# Side-chain swaps in a nanobody against a thioesterase domain-containing protein

The target, a thioesterase domain-containing protein: MIHLRKEVTPEYLNGLGKEFLPELLNVEIVSLEEGRLTGSMEISHFHMAPNGYLHAASIIALADTCCGYGTAAHLPEGALGFTTIELKSNHLSTQRDGKILCVSTAQHIGRTTQVWDAIVTSAETGKKIAMFRCTQMILWPKN

The starting nanobody, numbered sequentially along its chain: QVQLVESGGGLVQPGRSLRLSCAASGYSISDYTMAWYRQAPGKQRELVASILSSGSATYADSVKGRFTISRDNGKNTVYLQMNSLKPEDTAVYYCNVVYAPYWGQGTQVTVSS

Every structure and binding outcome here was computed, and none was measured.

## Round 1: Y32W

Y32W, in CDR1, gave a better predicted binder than the starting design. Tyr32 had rested against target Leu80, and tryptophan kept that contact while also reaching target Leu139. Its broader ring probably covered more of this hydrophobic patch. The variant became the reference, the design to beat.

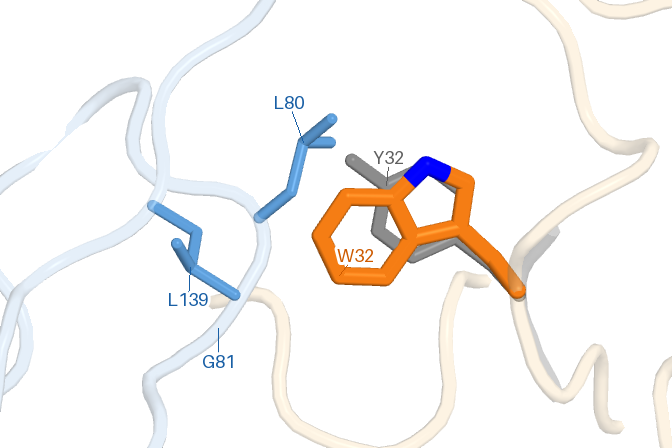
Y32W beside target Leu80, Gly81 and Leu139, with the old side chain gray, the new one orange and target residues blue. In every panel, a dashed line is a polar contact in that particular model; the text counts only contacts that most of the models share.

## Round 2: Y99W + P101F

With Y99W + P101F in CDR3, predicted affinity was about the same. Trp99 kept tyrosine's backbone hydrogen bond to target Arg5 and its contacts with target Leu16, Ala72 and Phe82, adding Tyr69 and Gly81. Phe101 stayed against target Arg5 but traded proline's contact with Leu75 for Glu7, which the binder's Trp103 stopped leaning on. Gains and losses may have cancelled, and the reference stood.

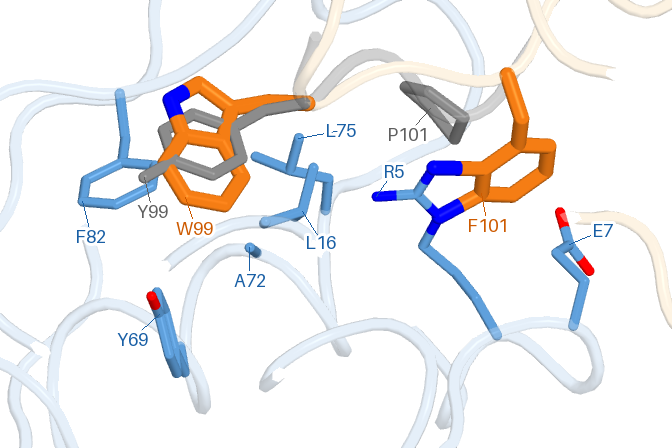
Y99W + P101F among target Arg5, Glu7, Leu16, Tyr69, Ala72, Leu75 and Phe82.

## Round 3: T58D + V98P + A100L

T58D + V98P + A100L was predicted to be very harmful, leaving no reliable model of the complex. In CDR2, Thr58 had lain against target Glu19 and Phe20, where aspartate risked charge repulsion. In CDR3, Val98 had grazed target Tyr12 and Leu16, while Ala100 had touched target Leu80 and made a backbone hydrogen bond to Arg5. Proline and a bulkier leucine could have distorted that loop, but no swap could be blamed individually.

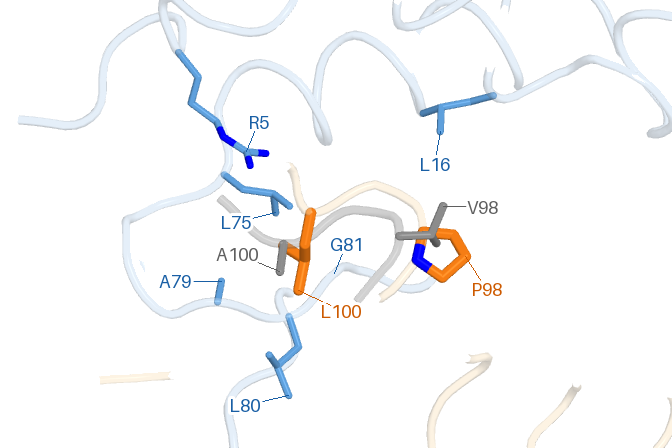
A100L and V98P near target Arg5, Leu16, Leu75, Ala79, Leu80 and Gly81.

## Round 4: G26D + L52F + Y99G

G26D + L52F + Y99G made a far poorer predicted binder, with no trustworthy placement on the target. Gly26 in CDR1 had only brushed target Pro141 and Lys142, and Leu52 in CDR2 had met target Phe20. Stripping away Tyr99's ring, which had touched target Leu16, Ala72 and Phe82, was a plausible but unproven cause.

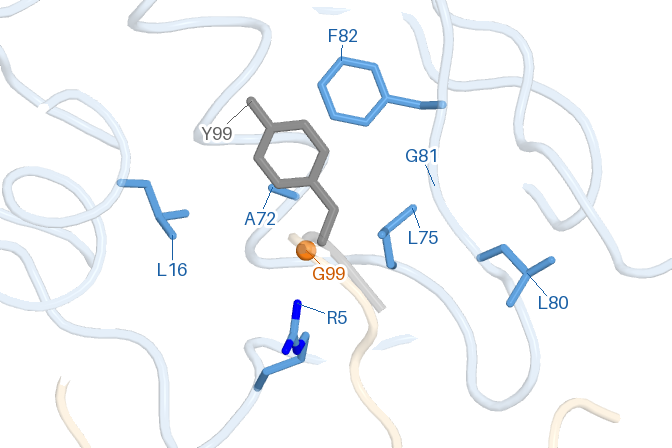
Y99G, laid onto the earlier design's pose, with target Arg5, Leu16, Ala72, Leu75, Leu80, Gly81 and Phe82.

## Round 5: V98I

V98I alone lowered predicted affinity. Isoleucine turned valine's glancing contact with target Leu16 into a firmer one, and the binder's Pro101 picked up target Pro76. These added contacts did not explain the decline, and the swap was dropped.

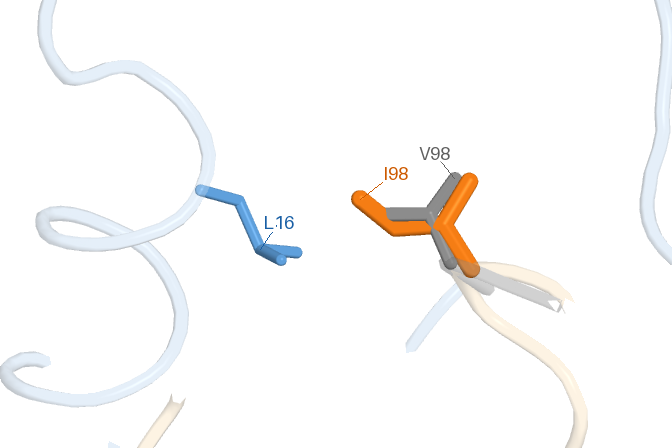
V98I next to target Leu16.

## Round 6: W32Q + A100Q + P101Y

Under W32Q + A100Q + P101Y, the modelled interface deteriorated sharply, and the nanobody's position became uncertain. Trp32 had covered target Leu80 and Leu139, Ala100 had also met Leu80, and Pro101 had touched target Arg5 and Leu75. Polar glutamines may have suited the leucine patch poorly, though the swaps were not tested separately.

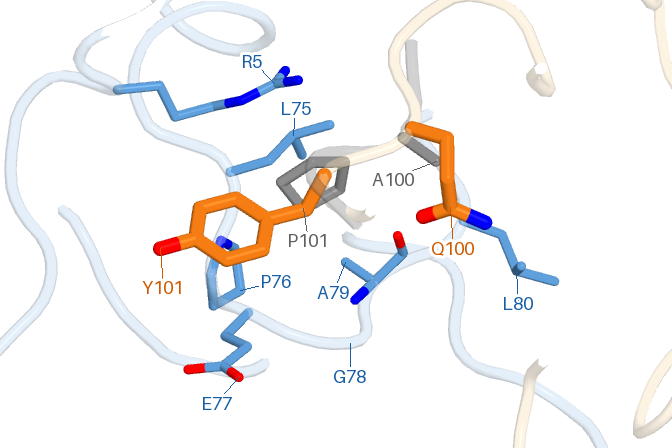
P101Y and A100Q beside target Arg5, Leu75, Pro76, Glu77, Gly78, Ala79 and Leu80.

## Round 7: W32Y + Y99W + P101Y

W32Y + Y99W + P101Y was computed to be unfavorable. Tyr32 gave up target Leu139, while Trp99 again added target Tyr69 and Gly81. Tyr101 kept target Arg5 but exchanged Leu75 for Glu77, and the binder's Trp103 no longer lay against target Glu7. Undoing the first round's gain probably contributed, although Tyr101 may have too.

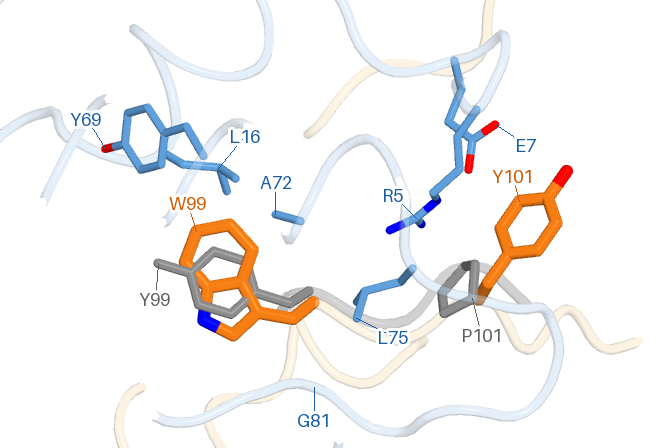
Y99W and P101Y with target Arg5, Glu7, Leu16, Tyr69, Ala72, Leu75 and Gly81.

## Round 8: Y27N + T58I + Y99F

Predicted affinity was much lower with Y27N + T58I + Y99F, and no dependable complex emerged. Asparagine removed the CDR1 ring that had rested on target Leu80. Isoleucine took away Thr58's hydroxyl beside target Glu19 and Phe20, and phenylalanine took away Tyr99's near target Leu16, Ala72 and Phe82. Losing the ring was the biggest chemical change, making it a reasonable suspect.

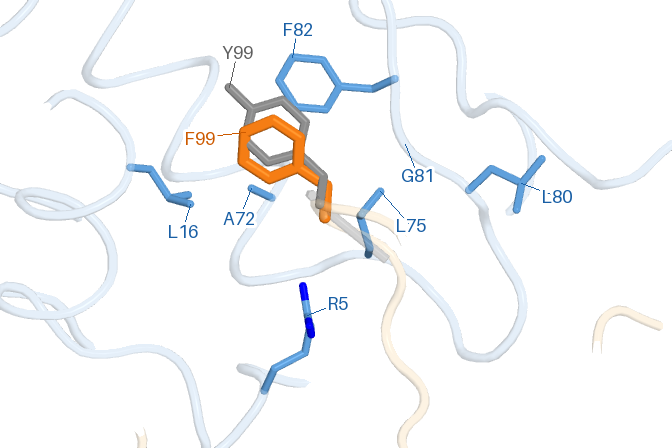
Y99F amid target Arg5, Leu16, Ala72, Leu75, Leu80, Gly81 and Phe82.

## Round 9: T58W + Y99Q + A100I

T58W + Y99Q + A100I was predicted to do severe harm, and the binding arrangement could not be resolved. Larger residues replaced Thr58, beside target Glu19 and Phe20, and Ala100, beside target Leu80. Glutamine put a flexible, polar side chain where Tyr99 had met target Leu16, Ala72 and Phe82. Crowding, lost hydrophobic contact or both could have been responsible.

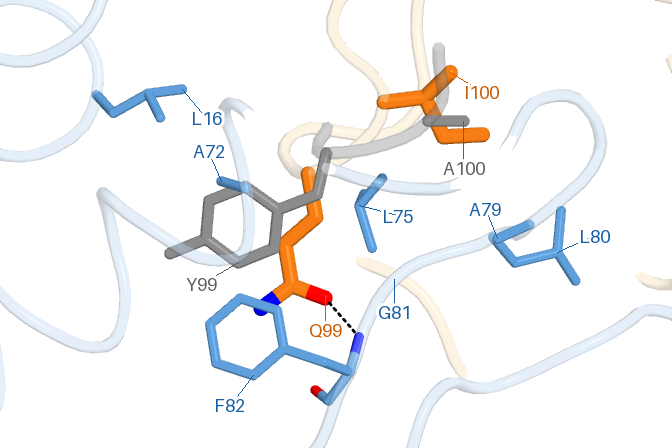
Y99Q and A100I near target Leu16, Ala72, Leu75, Ala79, Leu80, Gly81 and Phe82.

## Round 10: S50L + Y99W + P101F

The modelled interface improved with S50L + Y99W + P101F. Ser50 in CDR2 had made no lasting contact, whereas leucine reached target Phe20. Trp99 added target Tyr69 and Gly81 but lacked the backbone hydrogen bond to Arg5. Phe101 again moved from target Leu75 to Glu7 as the binder's Trp103 withdrew from it.

The CDR3 pair had made little difference in round 2, so Leu50 tipped the balance in this setting, probably by laying a nonpolar side chain against the target's phenyl ring. All three swaps entered the reference.

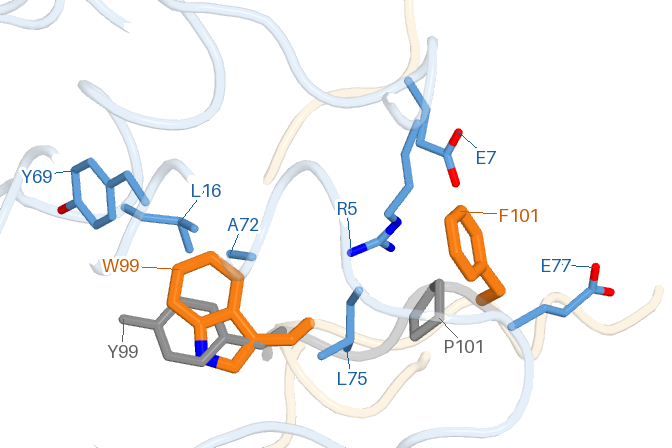
Y99W and P101F alongside target Arg5, Glu7, Leu16, Tyr69, Ala72, Leu75 and Glu77.

## Round 11: A100H

A100H was predicted to be harmless, though no real help. Histidine, like alanine in this reference, only skimmed target Ala79 and Leu80. The binder's Trp99 gained target Leu13 and Leu75, while its Tyr102 lost contact with target Gly78, including a hydrogen bond. Position 100 evidently had room for a larger residue here, but alanine stayed.

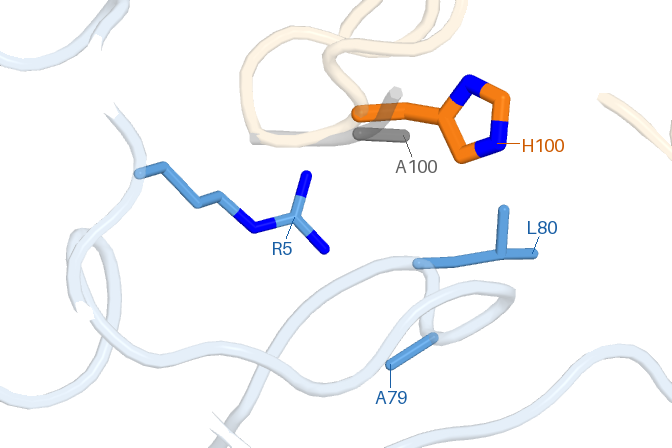
A100H by target Arg5, Ala79 and Leu80.

## Round 12: V97A + V98I

V97A + V98I, in CDR3, produced a far better predicted binder and became the reference. Alanine gave up Val97's faint contact with target Leu80. Ile98 did what valine had done in the preceding reference, touching target Leu16 and making a backbone hydrogen bond to Tyr12.

The gains appeared next door, where the binder's Trp99 reached target Tyr12, Leu13 and Leu75, while its Val2 left target Pro141. A smaller residue at 97 may have let the loop settle more closely. V98I had been unfavorable in an earlier design, so either Ala97 drove the gain or isoleucine depended on its new surroundings.

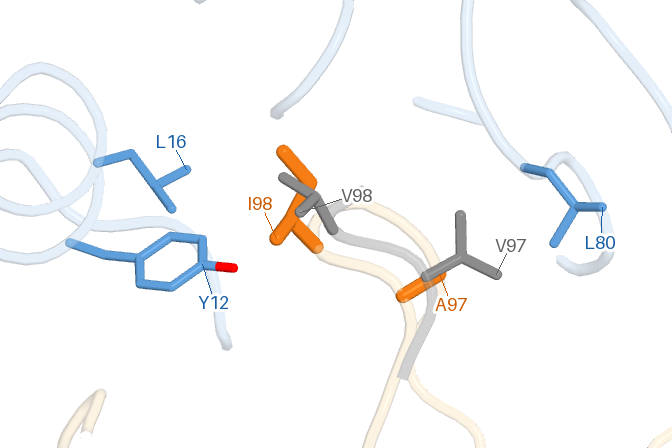
V98I and V97A with target Tyr12, Leu16 and Leu80.

## Round 13: T58V + Y102R

T58V + Y102R left predicted affinity essentially unchanged. Valine, similar in shape to threonine, kept target Glu19 and Phe20. In CDR3, Arg102 replaced tyrosine's hydrogen bond to the backbone of target Gly78 with a salt bridge to Glu77. CDR1 gained contacts with target Trp140 and Pro141, but the binder's Ala100 and Trp103 lost target Leu80 and Glu7, respectively. This looked like an even trade, and neither swap was kept.

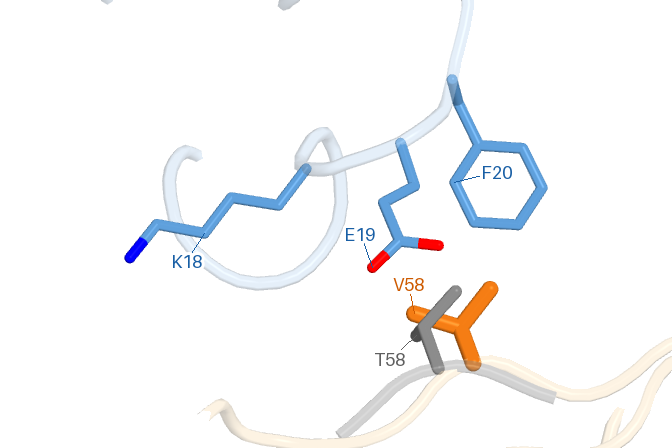
T58V beside target Lys18, Glu19 and Phe20.

## Round 14: F101P

Restoring proline with F101P was computed to be strongly unfavorable. Phe101 had nestled against target Arg5, Glu7, Val8 and Tyr12, whereas proline only brushed target Arg5 and residues 77 to 79. The binder's Trp99 also lost target Tyr12 and Leu13, and a new salt bridge from binder Asp61 to target Lys18 did not compensate. The phenyl ring apparently both supplied contact and helped seat the loop.

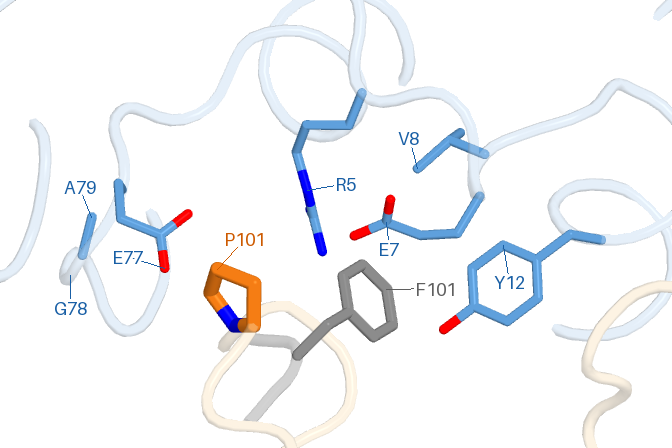
F101P with target Arg5, Glu7, Val8, Tyr12, Glu77, Gly78 and Ala79.

## Round 15: I98F + F101L

I98F + F101L sent predicted affinity far lower, with no credible bound arrangement. Phenylalanine may have been too bulky where Ile98 had met target Tyr12 and Leu16. Leucine may equally have been a poor substitute for Phe101's flat ring against target Arg5, Glu7, Val8 and Tyr12. The two effects could not be separated.

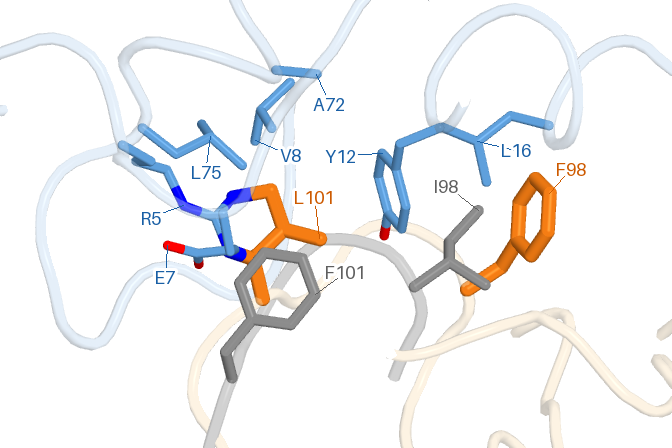
F101L and I98F among target Arg5, Glu7, Val8, Tyr12, Leu16, Ala72 and Leu75.

## Round 16: Y27N

On its own, Y27N yielded a much poorer predicted binder. Asparagine left target Leu80 for Pro141 and Lys142, hydrogen bonding to the latter's backbone. Elsewhere, the binder's Ala100 lost target Leu80, and its Trp99 and Trp103 lost hydrogen bonds to target Arg5 and Glu7. Tyrosine's ring seemed to steady the wider interface, which fitted the suspicion from round 8.

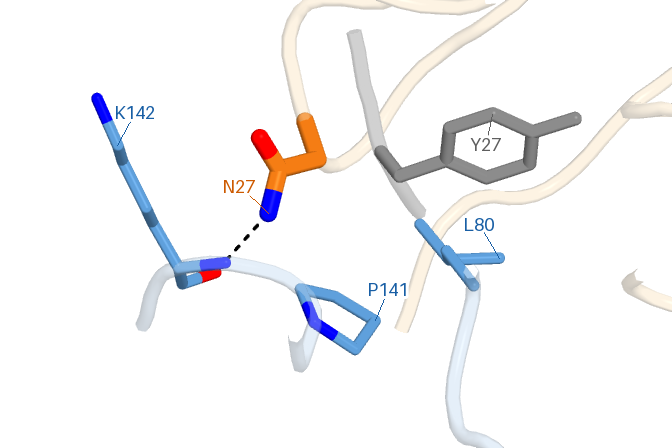
Y27N near target Leu80, Pro141 and Lys142.

## Round 17: Y27R

With Y27R, the modelled interface deteriorated badly. Arginine lost tyrosine's contact with target Leu80 and merely grazed Gly78, and the nanobody shifted. Its Trp32 moved from target Leu139 toward Gly78, and its framework Tyr37 lost target Tyr12. New contacts from binder Asp31 to target Pro141 and Lys142 did not make up for this. A long, charged side chain seemed no better suited to the leucine than a short, polar one.

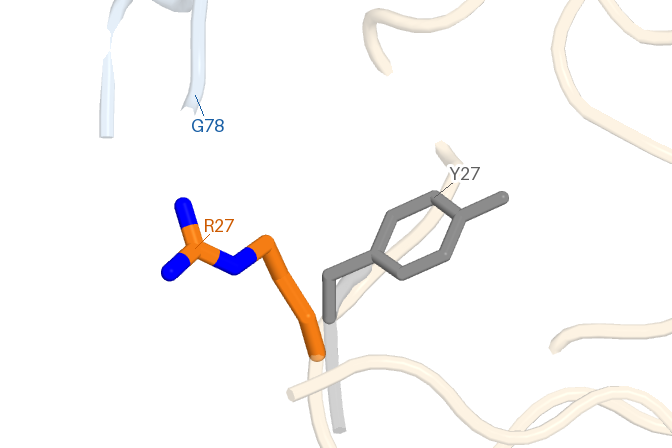
Y27R and target Gly78, with the old binder laid onto the new pose.

## Round 18: L50S + A97V

The double reversion L50S + A97V was predicted to be highly harmful. Serine let go of target Phe20, while valine regained target Leu80. The binder's Ile98 lost its backbone hydrogen bond to target Tyr12, and its Trp99 lost target Tyr12 and Leu13, despite new contacts from binder Val2, Leu47 and Tyr102. This agreed with rounds 10 and 12, without showing which reversion cost more.

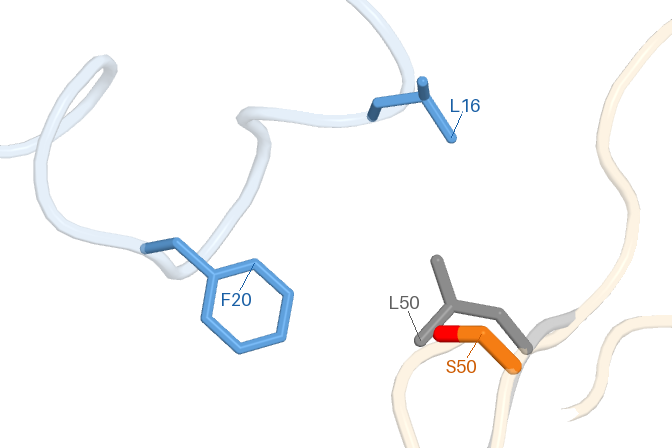
L50S beside target Leu16 and Phe20.

## The final design

The best design was the reference from round 12, carrying Y32W + S50L + V97A + V98I + Y99W + P101F. It was a far better predicted binder than the start, and its interface was modelled with confidence.

Its sequence: QVQLVESGGGLVQPGRSLRLSCAASGYSISDWTMAWYRQAPGKQRELVALILSSGSATYADSVKGRFTISRDNGKNTVYLQMNSLKPEDTAVYYCNAIWAFYWGQGTQVTVSS

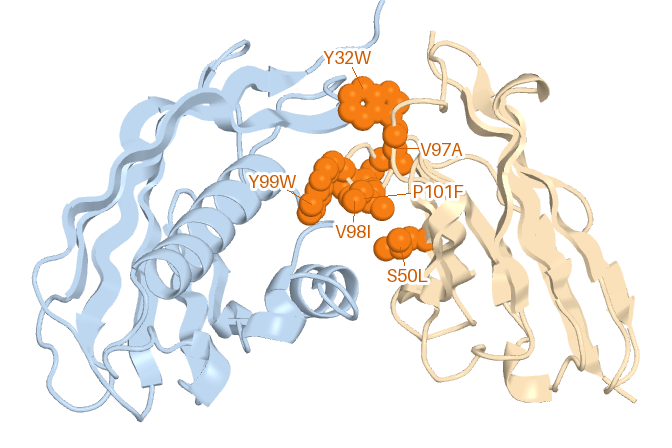
The whole final complex, with the target pale blue, the binder pale orange and the side chains that differ from the start as orange spheres.

## What this target wants from a binder

The predictions favor aromatic rings in CDR1, with Tyr27 on target Leu80 and Trp32 spanning target Leu80 and Leu139. In CDR2, they favor a nonpolar Leu50 joining Leu52 against target Phe20.

In CDR3, the favored combination is a small Ala97, a branched Ile98, and large rings at 99 and 101. Trp99 lay against the target's helical Tyr12, Leu13, Leu16, Tyr69 and Ala72, while Phe101 covered target Arg5, Glu7, Val8 and Tyr12. These choices are best taken together, since neither Ile98 nor the Trp99 and Phe101 pair was predicted to help when first tried. Binder positions 58, 100 and 102 tolerated some change.

The predictions argue against asparagine or arginine at 27, and against proline at 101 in the finished loop. Less firmly, because other swaps came along, they discourage losing the ring at 32 or 99 and placing proline or phenylalanine at 98. A new hydrogen bond or salt bridge is not expected to repay the loss of a well-seated ring at 27 or 101.